# Designing a nanobody against AGR378Cp

The target is AGR378Cp from Eremothecium.

Target sequence: MAGSEVARRPVQIAEFKTAVRELSQQELAAARQALEARARQLARTSERLARHVQELEQQEGEGGNLALFRTSLRENEVVLGNCRERLEAVGLEEEFRGYAGATAADGRPQKQARAHN

Starting nanobody, numbered sequentially along the chain: QVQLQESGGGLVQAGGSLRLSCAASERLSDLNAVGWFRQGPGKEREFAAAINIFLEILYYADSVKGRFTISRDNDKNTVYLQMNSLKPDDTAVYYCAATLNRRTVRPYKPSNYEYWGQGTQVTVSS

The two are predicted to dock like this:
């Protein structure tokens, strides 16, 4: 239980990167689209929550509803950050595949199976 | 342990629609995948649709592509199966299943799943 927070974050992104390498080109594109859509929705939710927090701070000070909305905003920001980290990993895999495919001078893409670290 | 509860089944005329729900006892972000399987009269349980939550990828059996849509609501810990243009052949008990195994990328098989709901009956009349 103790120390699992720190170890869990690196393990999760490393596992995601490994799984992403197994995706077909179509699956990789679908994952990108889904993650982008989710990041946009999470960002809109964060903006709405931030406005509610700001309004409550101006009207009522420190109330129970204010604490609830502050907690919701922080949790949403964590999820959004994780989503963006996964998007970065997808982008790196896409770049790697483009690099690997560009190595043949005769116009044929060259397949790379095990160049990842 | 993950507990799953399906709802939303029923009787519908061909061409109609139903939405199934699968409520999970855990947060969806803690799962790797949620799948829908179905078992028609005298048939084996077969894959219908799944979401790999970890990878954010949707999968559909060919027989339901374009007619069924899987989606989720993270706040309610619920996965949905929207079923449109229903046919008599869609008549089945529909099961929700979940797995925590992050090595499962393409969750097409019942053996990929550790946790199962009780099923909900969908009957499509002509």
């Amino acid at each position: 239980m103790a120390g699992s927070e720190v170890a869990r974050r690196p393990v999760q992104i490393a596992e995601f990167k490994t799984a992403v390498r197994e995706l077909s080109q179509q699956e990789l594109a679908a994952a990108r689209q889904a993650l982008e859509a989710r990041a946009r929705q999470l960002a809109r939710t964060s903006e709405r929550l931030a406005r509610h927090v700001q309004e409550l701070e101006q009207q009522e000070g420190e109330g129970g509803n204010l604490a609830l909305f502050r907690t919701s905003l922080r949790e949403n920001e964590v999820v959004l950050g994780n989503c963006r980290e996964r998007l970065e990993a997808v982008g790196l895999e896409e770049e790697f595949r483009g690099y690997a495919g560009a190595t043949a001078a005769d116009g044929r893409p060259q397949k790379q199976a095990r160049a990842h670290n | 342990q993950v507990q799953l509860q399906e709802s939303g089944g029923g009787l519908v005329q061909a061409g109609g629609s139903l939405r199934l729900s699968c409520a999970a006892s855990e947060r969806l972000s803690d799962l790797n995948a949620v799948g829908w399987f179905r078992q028609g009269p005298g048939k084996e349980r077969e894959f219908a649709a799944a979401i790999n939550i970890f990878l954010e990828i949707l999968y559909y059996a060919d027989s339901v592509k374009g007619r069924f849509t899987i989606s989720r609501d993270n706040d309610k810990n619920t996965v949905y199966l929207q079923m449109n243009s229903l046919k008599p052949d869609d008549t089945a008990v529909y099961y929700c299943a979940a797995t925590l195994n992050r090595r499962t990328v393409r969750p097409y098989k019942p053996s990929n799943y550790e946790y199962w709901g009780q099923g909900t009956q969908v009957t499509v009349s002509s």

The structures and binding effects described here, however plausible, are computed rather than measured.

## Design 1

The first mutation puts lysine in place of Arg102, in the nanobody's CDR3. Predicted affinity falls relative to the starting sequence, which remains the incumbent, or best design so far. Arg102 packs against target Glu15 and forms a salt bridge with it, whereas the variant has no reliable placement. Lysine keeps the charge, so arginine's reach or broad guanidinium group may matter.

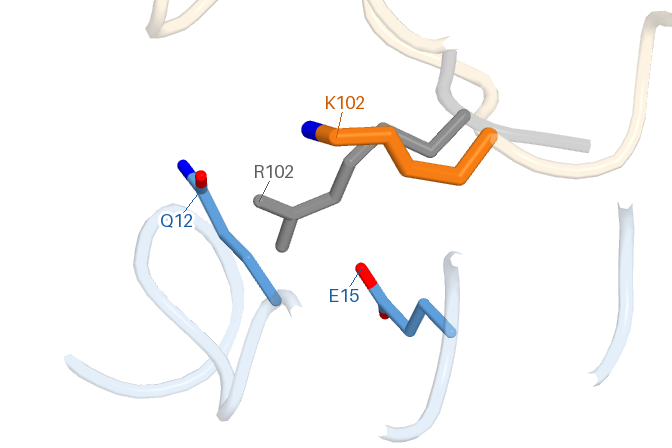
Lysine in place of Arg102 near target Gln12 and Glu15, with the old side chain gray, the new one orange and target residues blue. In every panel, a dashed line is a polar contact in that particular model; the text goes by what most predictions agree on, which may be fewer bonds.

## Design 2

Judged against the incumbent, serine in place of Tyr59 gives a looser predicted hold. This CDR2 tyrosine hydrogen-bonds to target Glu27. The variant's position is uncertain, but serine's hydroxyl probably cannot reach as far.

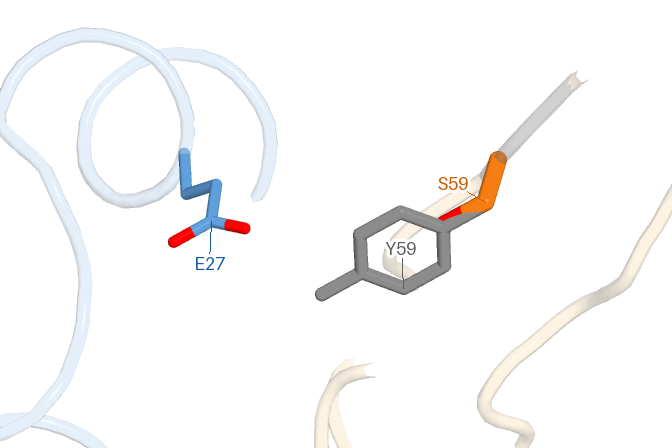
Serine in place of Tyr59, overlaid on the incumbent's pose near target Glu27.

## Design 3

What glutamate in place of Phe54 does to predicted binding is reduce it. Phe54, in CDR2, packs against target Glu15, Phe16 and Arg86 and makes a backbone hydrogen bond to Arg86. No convincing complex emerges, perhaps because a carboxylate suits neither Phe16's ring nor Glu15's charge.

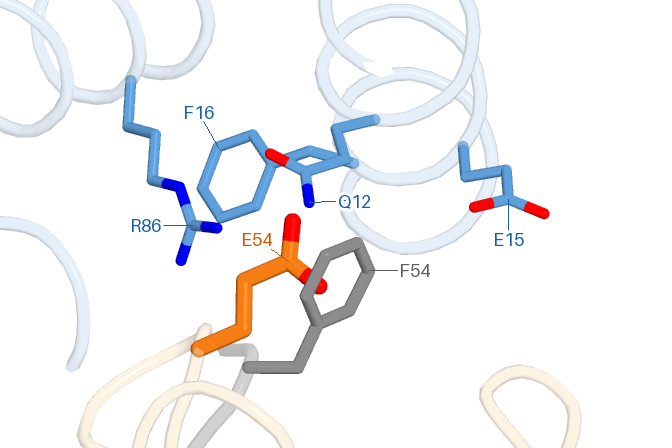
Glutamate in place of Phe54, overlaid on the incumbent's pose near target Glu15, Phe16 and Arg86.

## Design 4

Proline goes in place of Arg102. Predicted affinity worsens, and the binding geometry is unresolved. Proline cannot form a salt bridge with target Glu15, and its ring may also constrain CDR3.

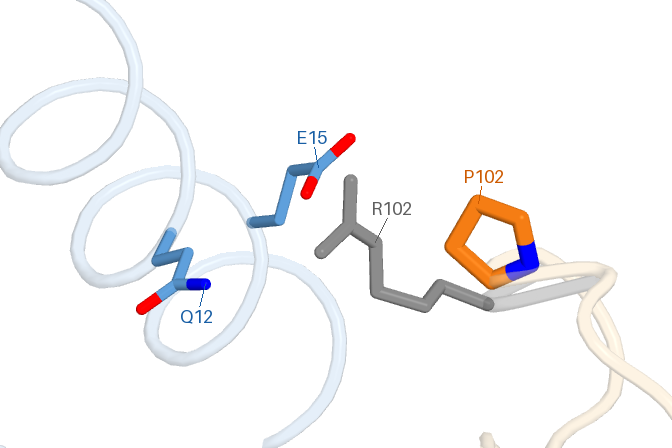
Proline in place of Arg102, overlaid on the incumbent's pose near target Gln12 and Glu15.

## Design 5

With tyrosine in place of Phe54, glycine in place of Leu55 and glutamate in place of Arg106, the modelled hold is looser. In the incumbent, Leu55 packs against target Phe16 and Ala19, while Arg106 hydrogen-bonds to the backbone of target Glu22 and pairs with Glu27. Removing a nonpolar side chain and reversing a charge could both hurt, but the variant cannot be placed reliably and no mutation is isolated.

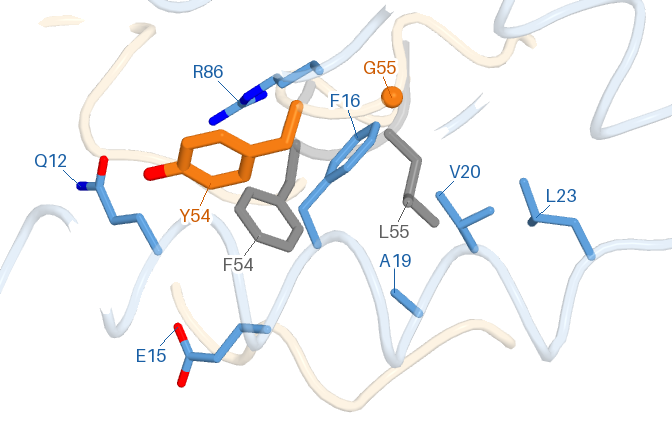
Tyrosine in place of Phe54 and glycine in place of Leu55, overlaid on the incumbent's pose near target Phe16, Ala19 and Arg86.

## Design 6

The effect of tryptophan in place of Glu56 is to reduce predicted binding. Glu56, in CDR2, packs against target Leu35 and forms a salt bridge with Arg38. The variant's arrangement is doubtful; the large, rigid indole may simply fit poorly here.

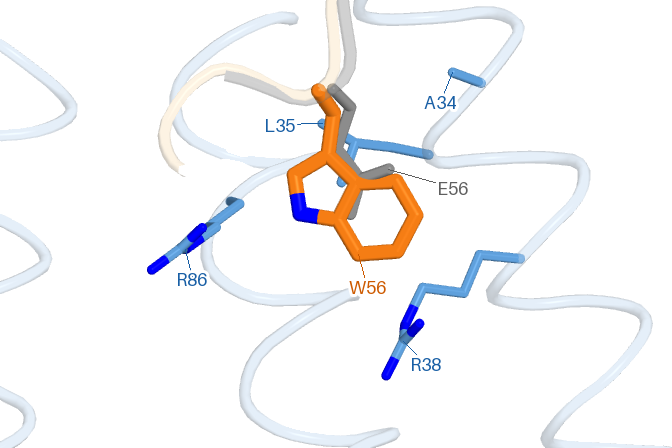
Tryptophan in place of Glu56, near target Ala34, Leu35 and Arg38.

## Design 7

This design has histidine in place of Phe54, threonine in place of Ile57 and valine in place of Tyr59. Predicted affinity drops, with no trustworthy orientation. Ile57 packs against target Leu23, Glu27 and Ala31, and threonine offers less nonpolar surface. Histidine adds polarity beside target Phe16, and valine cannot hydrogen-bond to Glu27. Any of these could contribute.

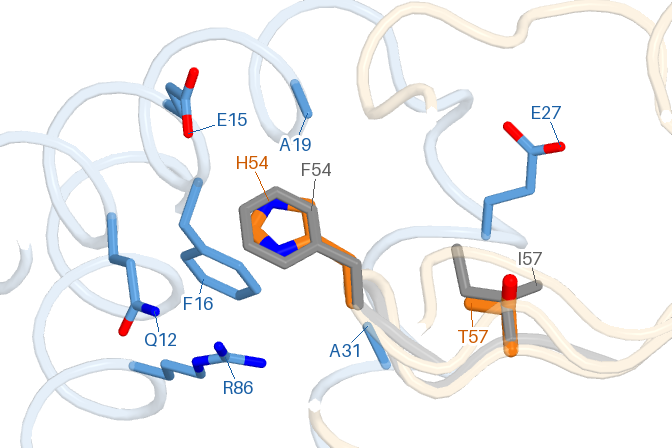
Histidine in place of Phe54 and threonine in place of Ile57, overlaid on the incumbent's pose near target Phe16, Glu27 and Ala31.

## Design 8

Compared with the incumbent, tyrosine alone in place of Phe54 has a looser predicted grip. The complex is poorly defined, although only a hydroxyl is added. The site beside target Glu15 and Phe16 may lack room or a partner for it.

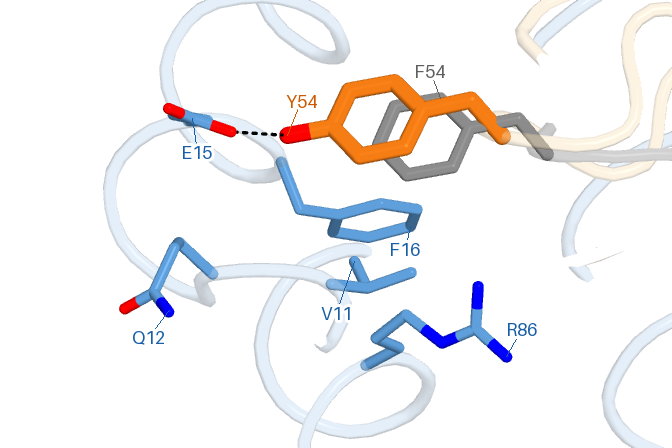
Tyrosine in place of Phe54, near target Glu15, Phe16 and Arg86.

## Design 9

What phenylalanine in place of Leu55 does is weaken computed binding. No dependable model shows the ring taking over leucine's contacts with target Phe16 and Ala19. Both side chains are hydrophobic, which suggests that size or shape matters.

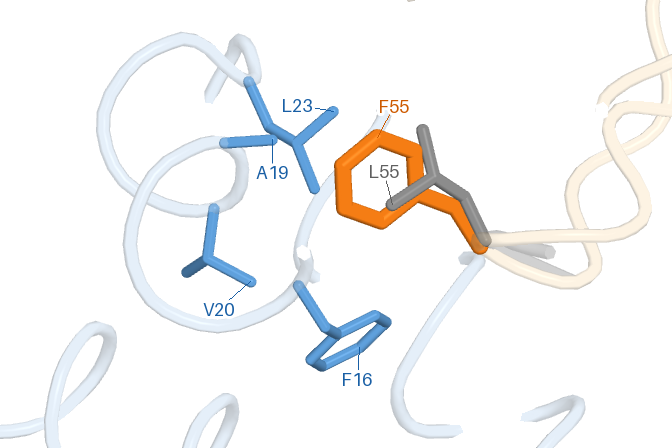
Phenylalanine in place of Leu55, near target Phe16, Ala19 and Leu23.

## Design 10

The mutations are threonine in place of Phe54, glutamate in place of Tyr59 and leucine in place of Val105. Expected affinity declines, and the placement is unclear. Threonine offers target Phe16 less surface, and glutamate could repel target Glu27. Val105, in CDR3, only grazes target Leu23. The three effects cannot be separated.

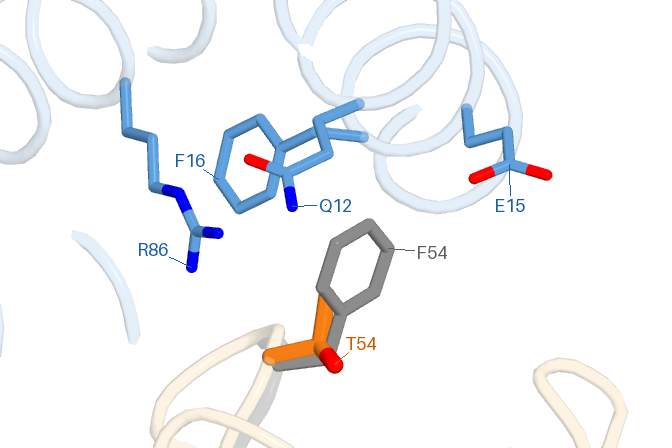
Threonine in place of Phe54, overlaid on the incumbent's pose near target Glu15, Phe16 and Arg86.

## Design 11

Against the incumbent, isoleucine in place of Phe54 holds less firmly in the prediction. The variant finds no settled position. Isoleucine is nonpolar, but its short, branched shape may not reproduce the ring's packing against target Glu15 and Phe16.

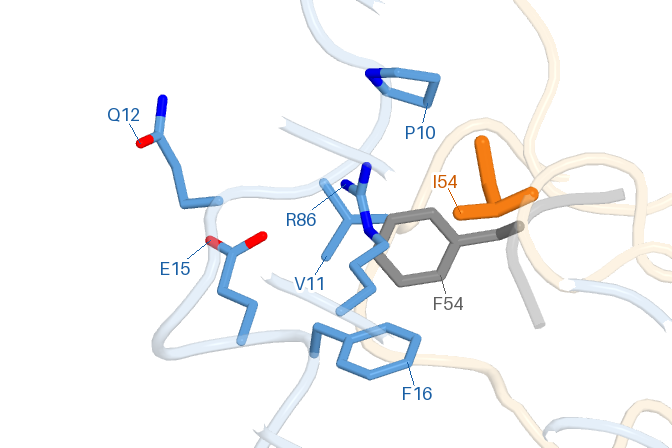
Isoleucine in place of Phe54, near target Val11, Glu15, Phe16 and Arg86.

## Design 12

Together, arginine in place of Tyr59, tyrosine in place of Arg102 and isoleucine in place of Val105 reduce predicted binding. Arginine could in principle pair with target Glu27, but tyrosine removes the charge facing Glu15. With the geometry uncertain, the individual effects remain unknown.

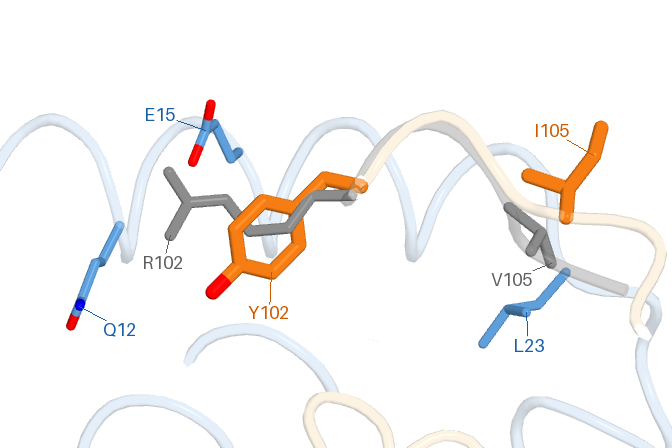
Tyrosine in place of Arg102 and isoleucine in place of Val105, overlaid on the incumbent's pose near target Glu15 and Leu23.

## Design 13

Leucine goes in place of Phe54. Predicted affinity worsens, and no credible complex results. As with isoleucine, hydrophobicity alone seems insufficient beside target Phe16, and a branched side chain may fit awkwardly.

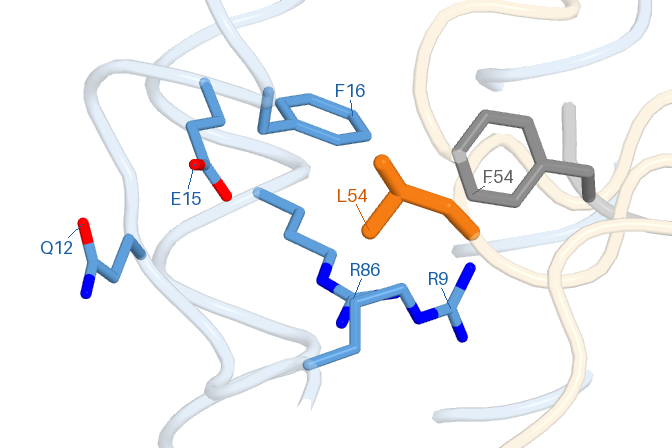
Leucine in place of Phe54, near target Glu15, Phe16 and Arg86.

## Design 14

Judged against the incumbent, leucine in place of Glu56 gives a firmer predicted hold. Glutamate's salt bridge with target Arg38 disappears, while leucine keeps the contact with Leu35 and adds Ala34. Packing on this nonpolar patch of helix apparently outweighs the ion pair, and the tryptophan result suggests that moderate size matters. This design becomes the incumbent.

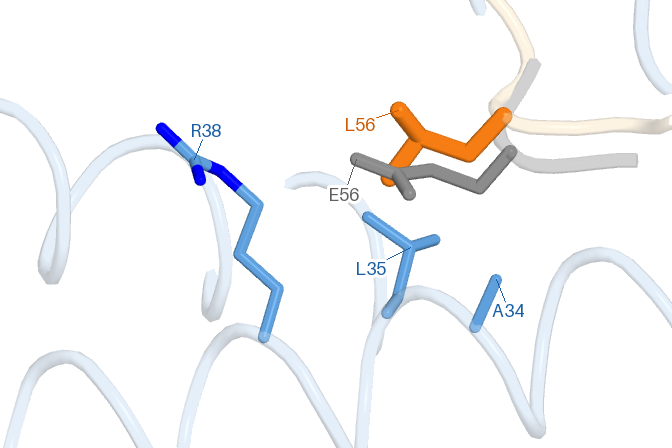
Leucine in place of Glu56, near target Ala34, Leu35 and Arg38.

## Design 15

Asparagine in place of Ser29, alanine in place of Asn32 and threonine in place of Leu58 together improve predicted binding. None of the original residues touches the target consistently, nor do Ala32 and Thr58. Asn29, in CDR1, now hydrogen-bonds to the backbone of target Glu5 and packs against Ala7. Nearby, nanobody Arg27 hydrogen-bonds to the backbone of target Val6, while nanobody Asp30 packs against Ala7 and hydrogen-bonds to the backbone of Arg8.

Engaging the target's N-terminal stretch may explain the gain, though no single mutation can be credited. All three join Leu56 in the new incumbent.

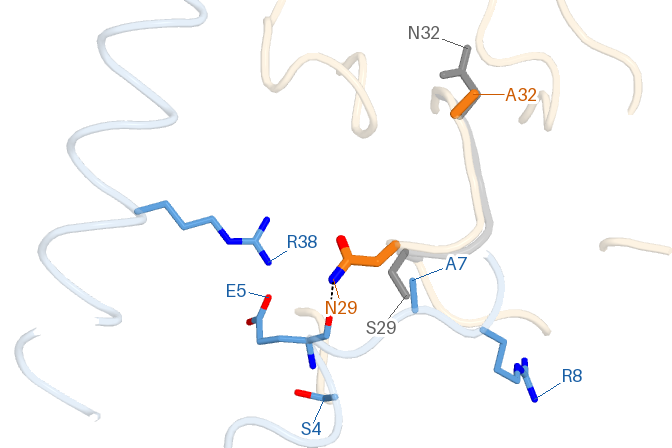
Asparagine in place of Ser29 and alanine in place of Asn32, near target Glu5, Ala7 and Arg8.

## Design 16

Methionine goes in place of Phe54. Predicted affinity improves. In the incumbent, the ring packs against target Val11, Glu15, Phe16 and Ala19, with a backbone hydrogen bond to Arg86. Methionine retains only the first three contacts, but nanobody Leu55 gains target Leu23, and Arg102 gains target Val11. Nanobody Arg27 no longer sits near the like charge of target Arg8, although it and Asn29 lose their hydrogen bonds to the target backbone.

This mixed exchange does not fully explain the gain. A flexible, unbranched side chain may let its neighbors settle better, though the other substitutions here were tested in a different background. Met54 is carried forward.

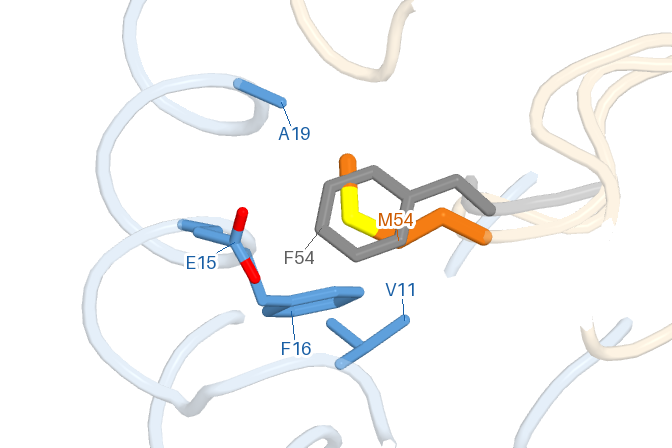
Methionine in place of Phe54, near target Val11, Glu15, Phe16 and Ala19.

## Design 17

With glutamine in place of Asn29, glutamate in place of Asp30 and glycine in place of Arg102, the predicted hold is far looser than the incumbent's. Asn29 only brushes target Arg38, and Asp30 packs against target Arg8. Arg102 hydrogen-bonds to the backbone of target Arg9, packs against Val11 and pairs with Glu15. Losing that side chain is the likeliest cause, but the variant has no reliable placement and the CDR1 mutations may contribute.

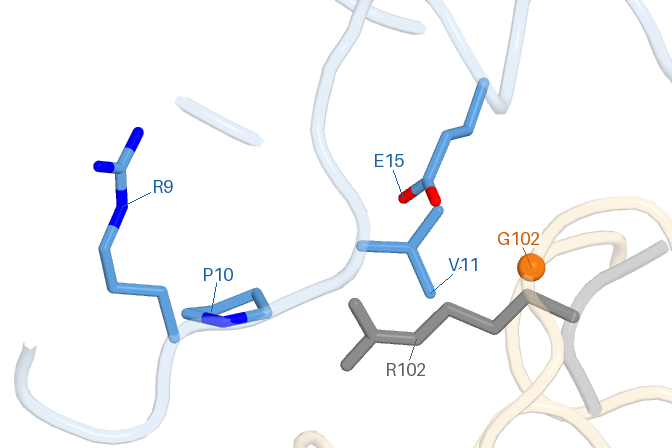
Glycine in place of Arg102, near target Arg9, Val11 and Glu15.

## The resulting nanobody

Design 16 is the best overall, carrying Asn29, Ala32, Met54, Leu56 and Thr58. It is predicted to bind far better than the starting nanobody, with moderate confidence in the modelled interface.

Final sequence: QVQLQESGGGLVQAGGSLRLSCAASERLNDLAAVGWFRQGPGKEREFAAAINIMLLITYYADSVKGRFTISRDNDKNTVYLQMNSLKPDDTAVYYCAATLNRRTVRPYKPSNYEYWGQGTQVTVSS

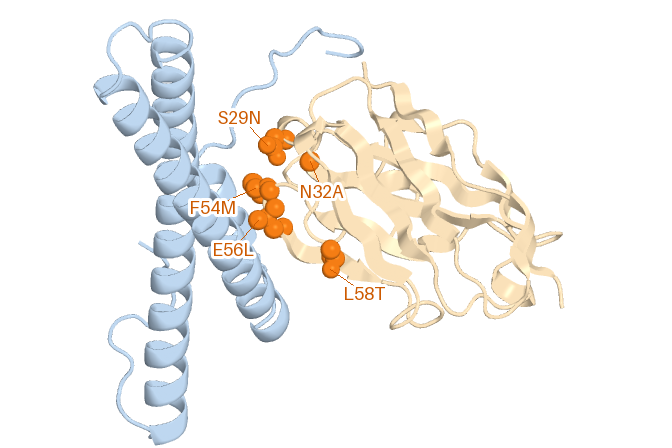
The final complex, with the target pale blue, the nanobody pale orange and side chains that differ from the start as orange spheres.

## What the target wants from a binder

The predictions favor a run of medium-sized nonpolar side chains in CDR2, lying against the target's helices. Met54 covers target Val11, Glu15 and Phe16; Leu55 meets Phe16, Ala19 and Leu23; Leu56 meets Ala34, Leu35 and Arg38; and Ile57 meets Leu23, Glu27 and Ala31.

They also favor long polar side chains facing the target's glutamates: nanobody Arg102 at Glu15, and Tyr59 and Arg106 at Glu27. Nanobody Asp30 and Leu100 add packing against target Arg8, and Val105 against Ala19. Ile57 and Arg106 are changed only in combinations, so their individual importance is less certain.

The predictions argue against large aromatics at nanobody positions 55 and 56, polar or branched aliphatic residues at 54, and shortening Tyr59. Every design that replaces Arg102 also fares worse, even with lysine.